Client: This site has a tryptophan on one of its loops, the largest side chain a binder could meet. The target is a TIGR02594 family protein from Hyphomicrobiales.

Its sequence is: MADPVWLREAERHLGTREWPGRRHNPSVVTFFAKAGFAGIRDDETPWCAAFVNAVLANIHLPTTGKLTARSFLNWGKPISSAERGAIAVFRRGLSTWQGHVGFVLEADATHIILLGGNQSNAVTKAGYPRSKLLGLRWPSAS

The starting minibinder is: QSFTSYDDIFEFFKRMLPGMSDDEIREKASEVYRKLQESNLSASERFEILMVLAGEFLEEYEEAQQ

Structure prediction before any mutation:
């Protein structure tokens, strides 16, 4: 099976996590730098969108240039099916502006499994309910 | 806005976190102000950081209400 190149790039980072204490994992700091935020030097600032943007930048696809998850709602083209490799944006909390973003690995009728950053302070696989899905995106110029 | 002063950060969080008391906002703004003083960040970078931190604080607040 041939996964999309951006998903393969994302998978290289599985297990990357925030470091406890006062030290910061340079891998997470590098995600911010690759996302266009080289001034951010910590691994405790929320980084799910920074991770997705860093992956895209590493393989020379457009980024959102932002740190907010919902910035991906205008990225690429919309798709209706949770295809492996899609970028999925989920709402968080009750606000109209918070979100979470990651790469789709698999899905069923009720949940989508994301490879994402800042999931339990790490790049991991985690499931999210479809009831909170805001959008699914695919690269326009792949 | 440059989001460099304590007042800028306080006013930002007051707008984004209307359910929080002014005392809670002062505490969060002081914490963030100190954090950002240690960094050489552009106004755009500061805004993006404030947005994601506001989201984190709002989530904490909403969870405390449950």
């Amino acid at each position: 099976m041939a996964d999309p190149v951006w998903l393969r790039e994302a998978e290289r980072h599985l297990g990357t996590r925030e470091w406890p204490g006062r030290r910061h994992n340079p891998s997470v700091v590098t995600f911010f730098a690759k996302a266009g935020f080289a001034g951010i030097r910590d691994d405790e600032t929320p980084w799910c969108a920074a991770f997705v943007n860093a992956v895209l930048a590493n393989i020379h696809l457009p980024t959102t240039g932002k740190l907010t998850a919902r910035s991906f709602l205008n990225w690429g083209k919309p798709i209706s099916s949770a295809e492996r490799g899609a970028i999925a944006v989920f709402r968080r909390g009750l606000s109209t502006w918070q979100g979470h973003v990651g790469f789709v690995l698999e899905a069923d009728a009720t949940h989508i499994i994301l490879l994402g950053g800042n999931q339990s302070n790490a790049v991991t696989k985690a499931g999210y309910p479809r009831s909170k899905l805001l959008g699914l995106r695919w690269p326009s110029a792949s | 806005q440059s989001f460099t002063s304590y007042d800028d950060i306080f006013e930002f969080f007051k707008r984004m976190l209307p359910g929080m008391s002014d005392d809670e906002i002062r505490e969060k703004a002081s914490e963030v102000y100190r954090k950002l003083q240690e960094s050489n960040l552009s106004a755009s970078e500061r805004f993006e950081i404030l947005m994601v931190l506001a989201g984190e604080f709002l989530e904490e607040y909403e969870e405390a209400q449950q």

How do they fit together?

Consultant: Every structure and outcome here is computed rather than measured. The binder's third helix lies across the target's loops, from Phe37 past Pro46 and Leu67 to Trp97. Its first helix also reaches Trp97, and its second reaches the target's Asp42. Each variant is compared with the template, the best design so far.

Client: What do Gly55→Leu and Leu58→Phe do in the binder's third helix?

Consultant: That variant ranks far lower, and it has no reliable placement on the target. In the template, the backbone of Gly55 hydrogen-bonds to the target's Gln98, while Leu58 rests against Trp97 and Gln98. A greasy leucine may suit the polar surroundings of position 55 badly, though either swap could contribute.

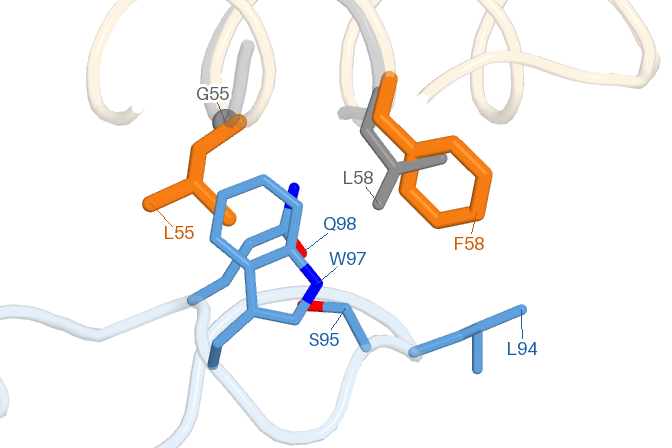
Gly55→Leu and Leu58→Phe are shown near Trp97 and Gln98, with old side chains gray, new ones orange and target residues blue. Only one of the repeated predictions is pictured each time, with dashes for its possible hydrogen bonds; only those that persist from model to model count as bonds in the text.

Client: And Leu58→Phe with Ile49→Leu, on the same helix?

Consultant: It scores about level, so the template stays. Position 49 shifts from the target's Ile40 to Thr45, and position 58 from Trp97 and Gln98 to Ser95. The binder's Met51 picks up Trp97, while its Glu45 loses a hydrogen bond to the target's Gly39 backbone. Since Phe58 is tolerated here, Leu55 looks the likelier cause of the previous drop.

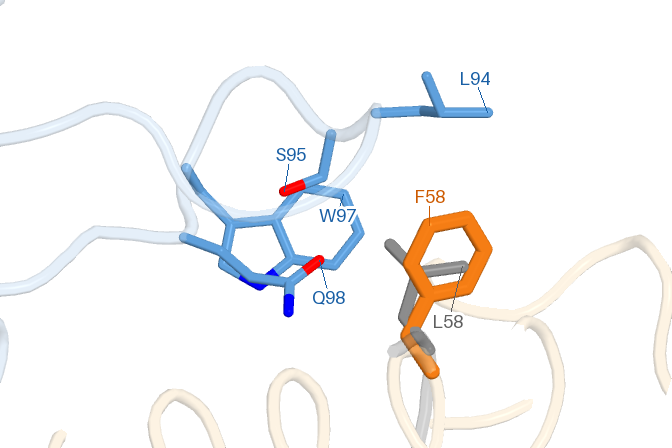
Leu58→Phe is shown beside the target's Ser95, Trp97 and Gln98.

Client: What about Glu45→Leu with Ala54→Gly?

Consultant: Predicted binding is far weaker, with no trustworthy complex to inspect. The template's Glu45 lies against the target's Phe37 and bonds to Gly39, and Ala54 touches Trp97. Leucine cannot make that side-chain bond, and glycine removes a methyl group and tends to loosen a helix, so both may matter.

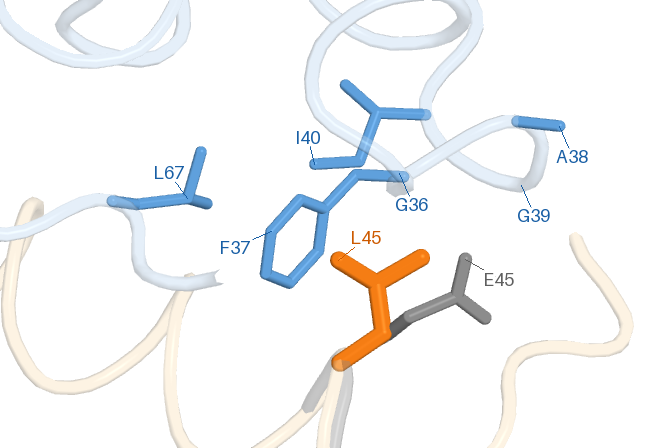
Glu45→Leu is laid onto the template's pose near the target's Phe37 and Gly39.

Client: How do Leu41→Met, in the loop before the third helix, and Glu56→Ala fare?

Consultant: This is a better predicted binder, and it becomes the template. Met41 keeps contact with the target's Gly39 but leaves Ile40, and Ala56 meets Pro46 as the glutamate did. The binder's Met51 gains Trp97, although Glu45 loses its Gly39 bond, Leu58 leaves Gln98 and Glu62 draws away from Leu94. Removing a charge beside a nonpolar proline may help, but the contacts don't clearly explain the gain or separate the swaps.

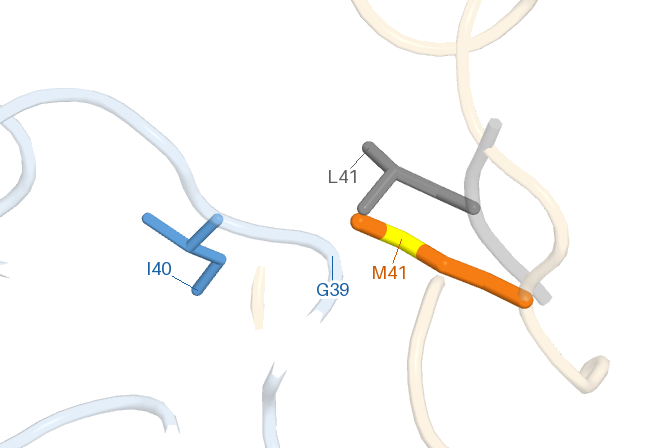
Leu41→Met is shown next to the target's Gly39 and Ile40.

Client: From there, what happens with Glu45→Arg and Ala56→Phe?

Consultant: The variant scores far below the new template, and its position on the target is uncertain. Glu45 had been against the target's Phe37 and Ala56 against Pro46. Reversing one charge could be unfavorable, as could crowding the proline with a ring.

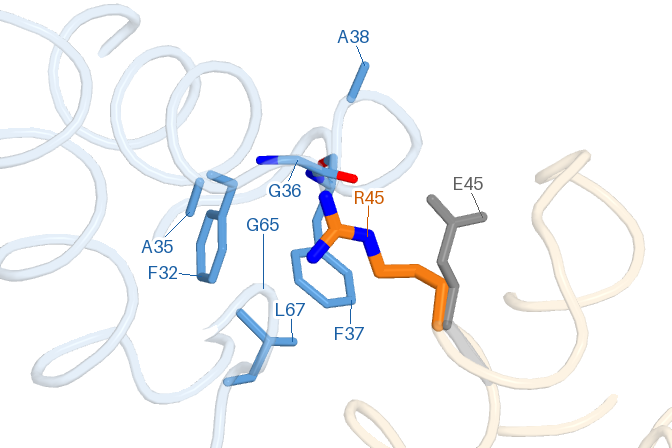
Glu45→Arg is overlaid on the template's pose near the target's Phe37 and Leu67.

Client: What about Lys35→Val in the second helix, with Leu53→Phe in the third?

Consultant: The modelled interaction gets much weaker. Lys35 forms a salt bridge with the target's Asp42 and a hydrogen bond to Thr45, whereas valine hardly reaches Asp42. Phe53 settles against Thr45, which leucine only grazed. I suspect the lost polar contacts outweigh that added packing.

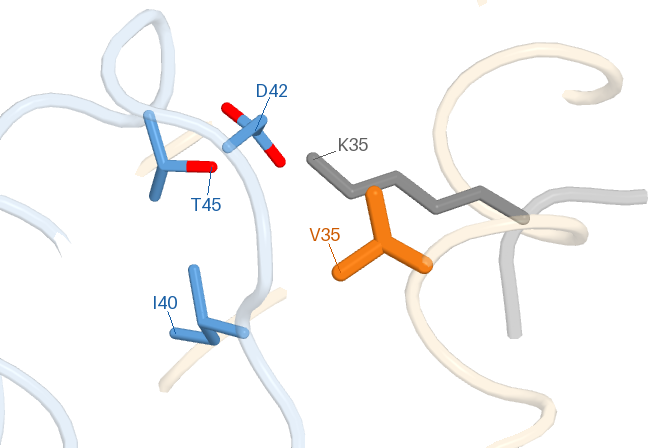
Lys35→Val is shown with the target's Asp42 and Thr45.

Client: And Glu48→Asp with Val52→Leu, in the middle of the interface?

Consultant: That pair ranks far lower. Glu48 lies along the target's Phe37, Lys66 and Leu67, and hydrogen-bonds to the backbone of Leu67 and Thr68. The shorter aspartate gains a salt bridge with Lys66 but loses the Thr68 bond. Leu52 keeps valine's contacts with Pro46 and Leu67, yet also loses Thr68. This patch seems sensitive to length and shape even when the chemistry is conserved.

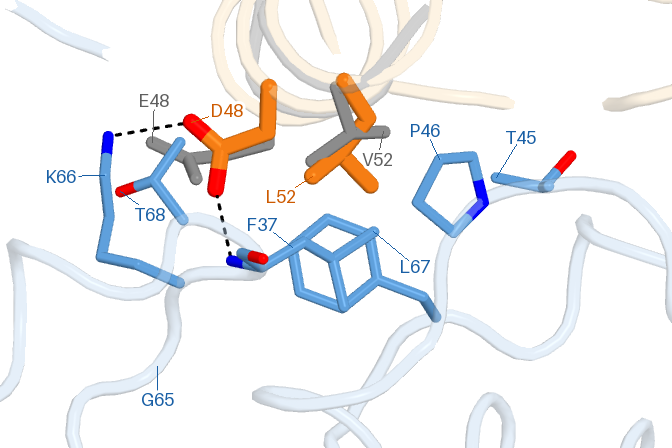
Glu48→Asp and Val52→Leu are shown among the target's Pro46, Lys66, Leu67 and Thr68.

Client: What comes of Met16→Gln in the first helix and Glu59→Tyr in the third?

Consultant: It is a much poorer predicted binder. Met16 leans on the target's Trp97, which the more polar glutamine only brushes. Tyr59 touches Arg92 and Gly93 but cannot replace glutamate's salt bridge to Arg92. Either loss could be responsible, and gains elsewhere, including a bridge from the binder's Glu48 to Lys66, don't compensate.

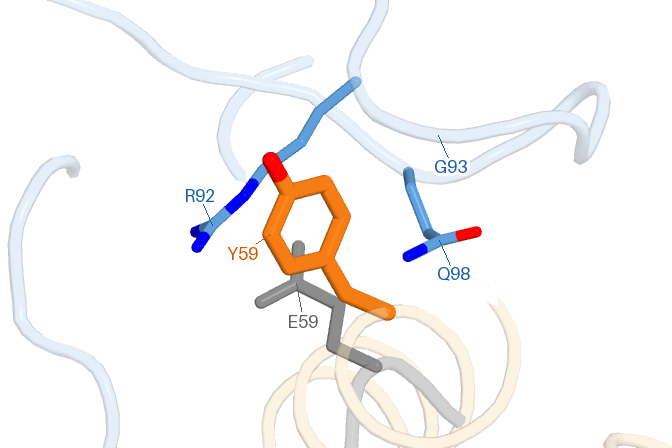
Glu59→Tyr is shown beside the target's Arg92 and Gly93.

Client: How does Glu45→Leu do when paired with Ala56→Ser?

Consultant: It scores below the template. Leu45 still meets the target's Phe37, while Ser56 nearly loses Pro46. Serine may be a poorer partner for the proline ring, or the acid at 45 may matter beyond its packing.

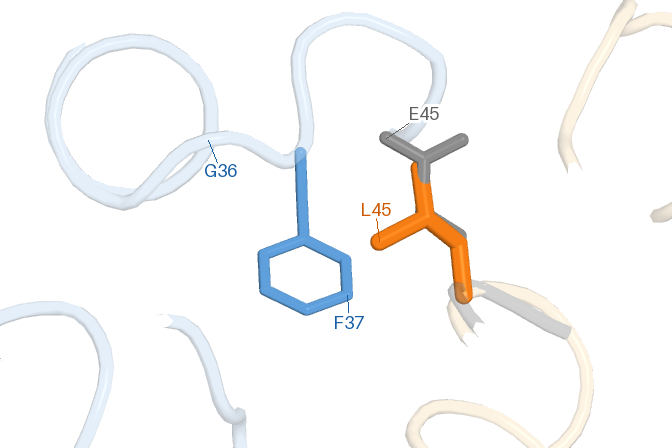
Glu45→Leu is shown by the target's Gly36 and Phe37.

Client: And Leu58→Met with Glu62→Lys, toward the end of that helix?

Consultant: Predicted binding is weaker. Met58 retains the target's Trp97, and position 62 stays marginal, skimming Gly93 in place of Leu94. However, the binder's Glu59 gives up its packing and salt bridge with Arg92 and bonds to Gln98. A new positive charge near that arginine may be unwelcome.

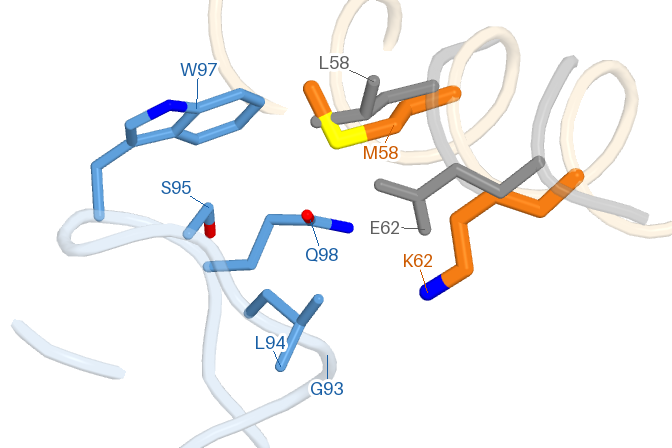
Leu58→Met and Glu62→Lys are shown along the target's Gly93, Leu94 and Trp97.

Client: What about Glu48→Leu and Gly55→Val?

Consultant: The variant ranks far lower, and no dependable binding arrangement emerges. Leucine cannot reproduce Glu48's hydrogen bonds to the target's Leu67 and Thr68. Valine, a poor helix former, puts a greasy branch where glycine bonded to Gln98. Both plausibly hurt.

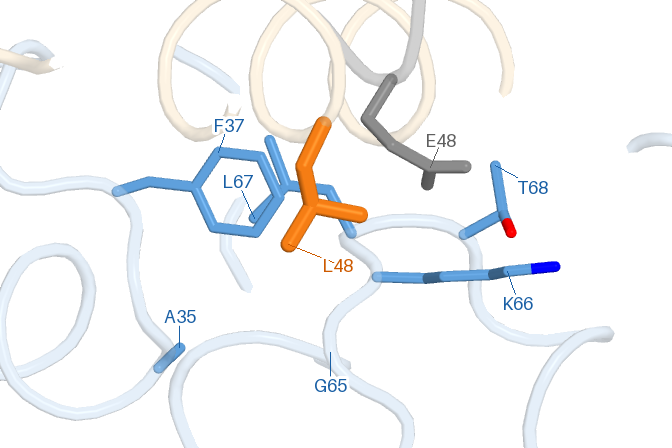
Glu48→Leu is laid onto the template's pose near the target's Lys66, Leu67 and Thr68.

Client: And Glu48→Ser with Val52→Leu?

Consultant: This too is a far poorer predicted binder, with its docking unresolved. Serine is probably too short to span glutamate's distance to the target backbone, and leucine may fit less neatly than valine among Pro46, Leu67 and Thr68.

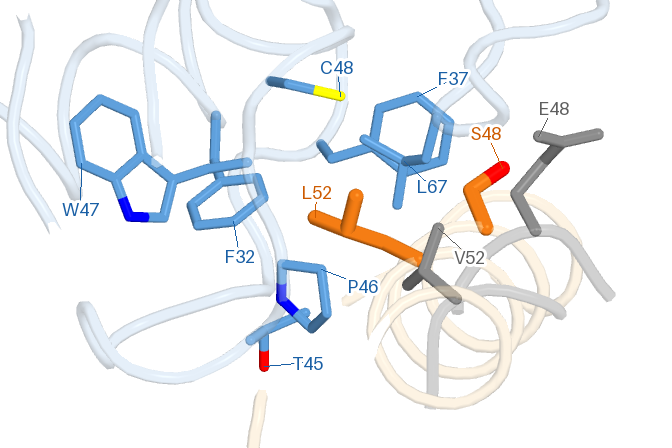
Glu48→Ser and Val52→Leu are overlaid on the template's pose by the target's Phe37, Pro46 and Leu67.

Client: What do Met16→Ala and Glu48→Pro give?

Consultant: The modelled interaction gets far weaker. Ala16 scarcely reaches the target's Trp97. Pro48 still touches Phe37 and Leu67 but loses Lys66 and the backbone hydrogen bonds. The binder's Met51 also leaves Thr68, and Leu58 leaves Trp97, perhaps because proline disturbs the helix.

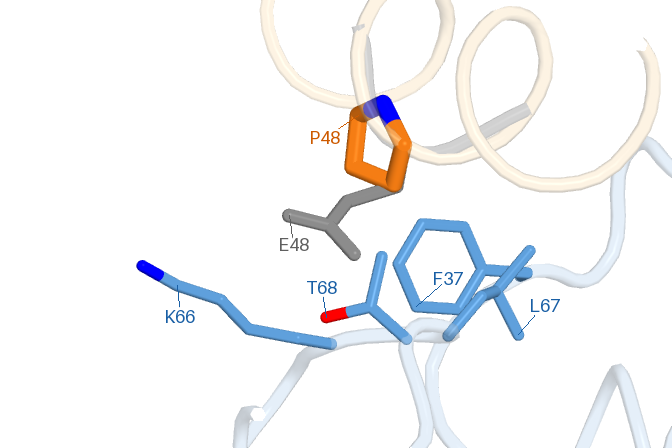
Glu48→Pro is shown with the target's Phe37, Leu67 and Thr68.

Client: What if Glu45→Leu is combined with Glu48→Asp?

Consultant: It scores far below the template. Leu45 keeps the target's Phe37, but Asp48 loses both that ring and the Thr68 bond, despite bridging to Lys66. Both variants with Asp48 make this trade of hydrogen bond for salt bridge, which suggests that glutamate's reach matters beyond its charge.

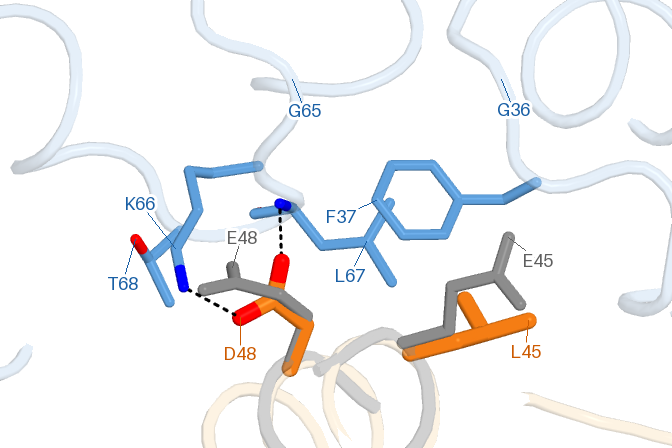
Glu45→Leu and Glu48→Asp are shown near the target's Phe37, Lys66 and Thr68.

Client: How about Ile49→Val with Glu59→Thr?

Consultant: Predicted binding is essentially unchanged, and the template stays. Val49 keeps the target's Ile40. Thr59 exchanges the Arg92 contacts for a hydrogen bond to Gln98, while the binder's Met41 gains Ile40 and Leu58 gains Gln98. So the Arg92 salt bridge appears replaceable when other contacts form.

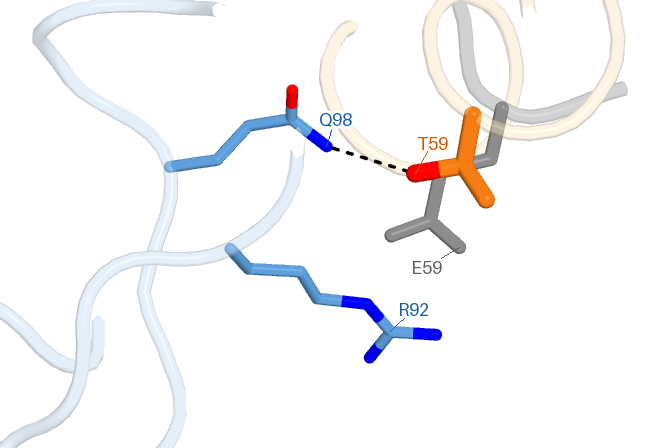
Glu59→Thr is shown with the target's Arg92 and Gln98.

Client: What about Glu31→Phe in the second helix, with Leu53→Trp?

Consultant: The variant ranks higher, and both swaps enter the template. Leu53 only grazed the target's Thr45 and Pro46. Tryptophan spreads over Glu44, Thr45 and Pro46 and hydrogen-bonds to Thr45, something the earlier phenylalanine ring cannot do. The binder's Leu58 regains Gln98, though Lys35 loses its Thr45 bond and Ala56 leaves Pro46. Position 31 has no consistent target contact before or after, so the contacts point toward Trp53, but no variant isolates it.

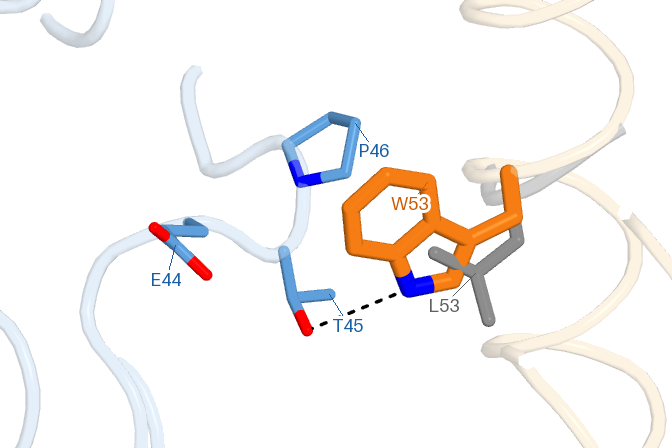
Leu53→Trp is shown against the target's Glu44, Thr45 and Pro46.

Client: And Ser44→Arg with Gly55→Asp, both in the third helix?

Consultant: It ranks about even with the template, so neither swap is kept. Unlike serine, Arg44 engages the target, touching Phe37 and bonding to the backbone of Gly36 and Gly65. Asp55 keeps the backbone bond to Gln98, and adds a salt bridge with Arg92 and hydrogen bonds to Gln98 and the Gly99 backbone. A suitable polar side chain can therefore fit there. Losses may cancel the gains: the binder's Lys35 no longer bridges to Asp42, Ser39 stops resting on Gly39, and Met51 leaves Trp97.

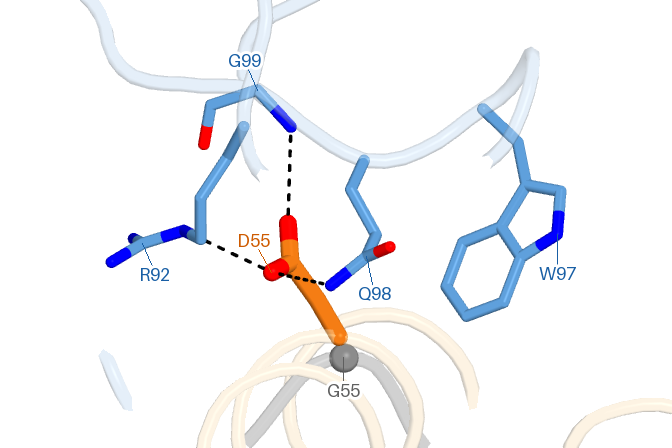
Gly55→Asp is shown among the target's Arg92, Gln98 and Gly99.

Client: Which design is best overall?

Consultant: The one carrying Glu31→Phe, Leu41→Met, Leu53→Trp and Glu56→Ala. It ranks far higher than the start, and its interface is predicted with confidence.

Its sequence is: QSFTSYDDIFEFFKRMLPGMSDDEIREKASFVYRKLQESNMSASERFEILMVWAGAFLEEYEEAQQ

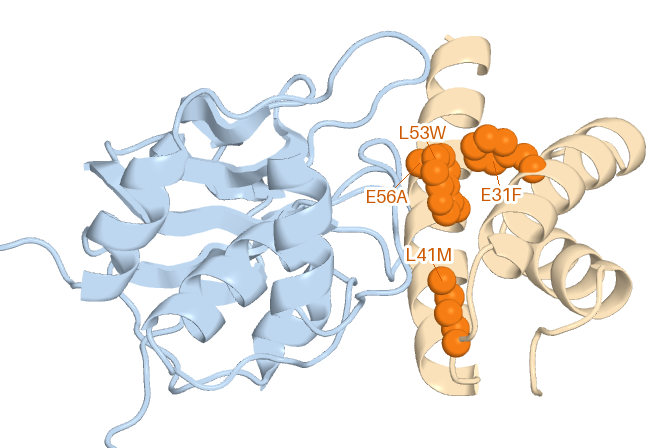
The final complex is shown with the target pale blue, the binder pale orange and the side chains that differ from the start as orange spheres.

Client: So what does this target want from a binder?

Consultant: The predictions favor a helix with glutamate at 48, long enough to bond to the backbone of the target's Leu67 and Thr68, and a compact valine at 52. They favor tryptophan at binder position 53 over the target's Glu44 to Pro46, alanine at 56, and lysine at 35 facing Asp42. Around the target's Trp97 they favor nonpolar side chains, here Met16, Met51, Ala54 and Leu58. Binder position 49 tolerates similar aliphatic residues, 55 takes glycine or aspartate, and 59 takes glutamate or threonine.

Because the swaps come in pairs, the warnings are inferences. In the binder, the predictions argue against replacing Glu48 or Glu45, removing Lys35's charge, making position 16 small or polar, putting lysine at 62, and placing a greasy branched side chain at 55.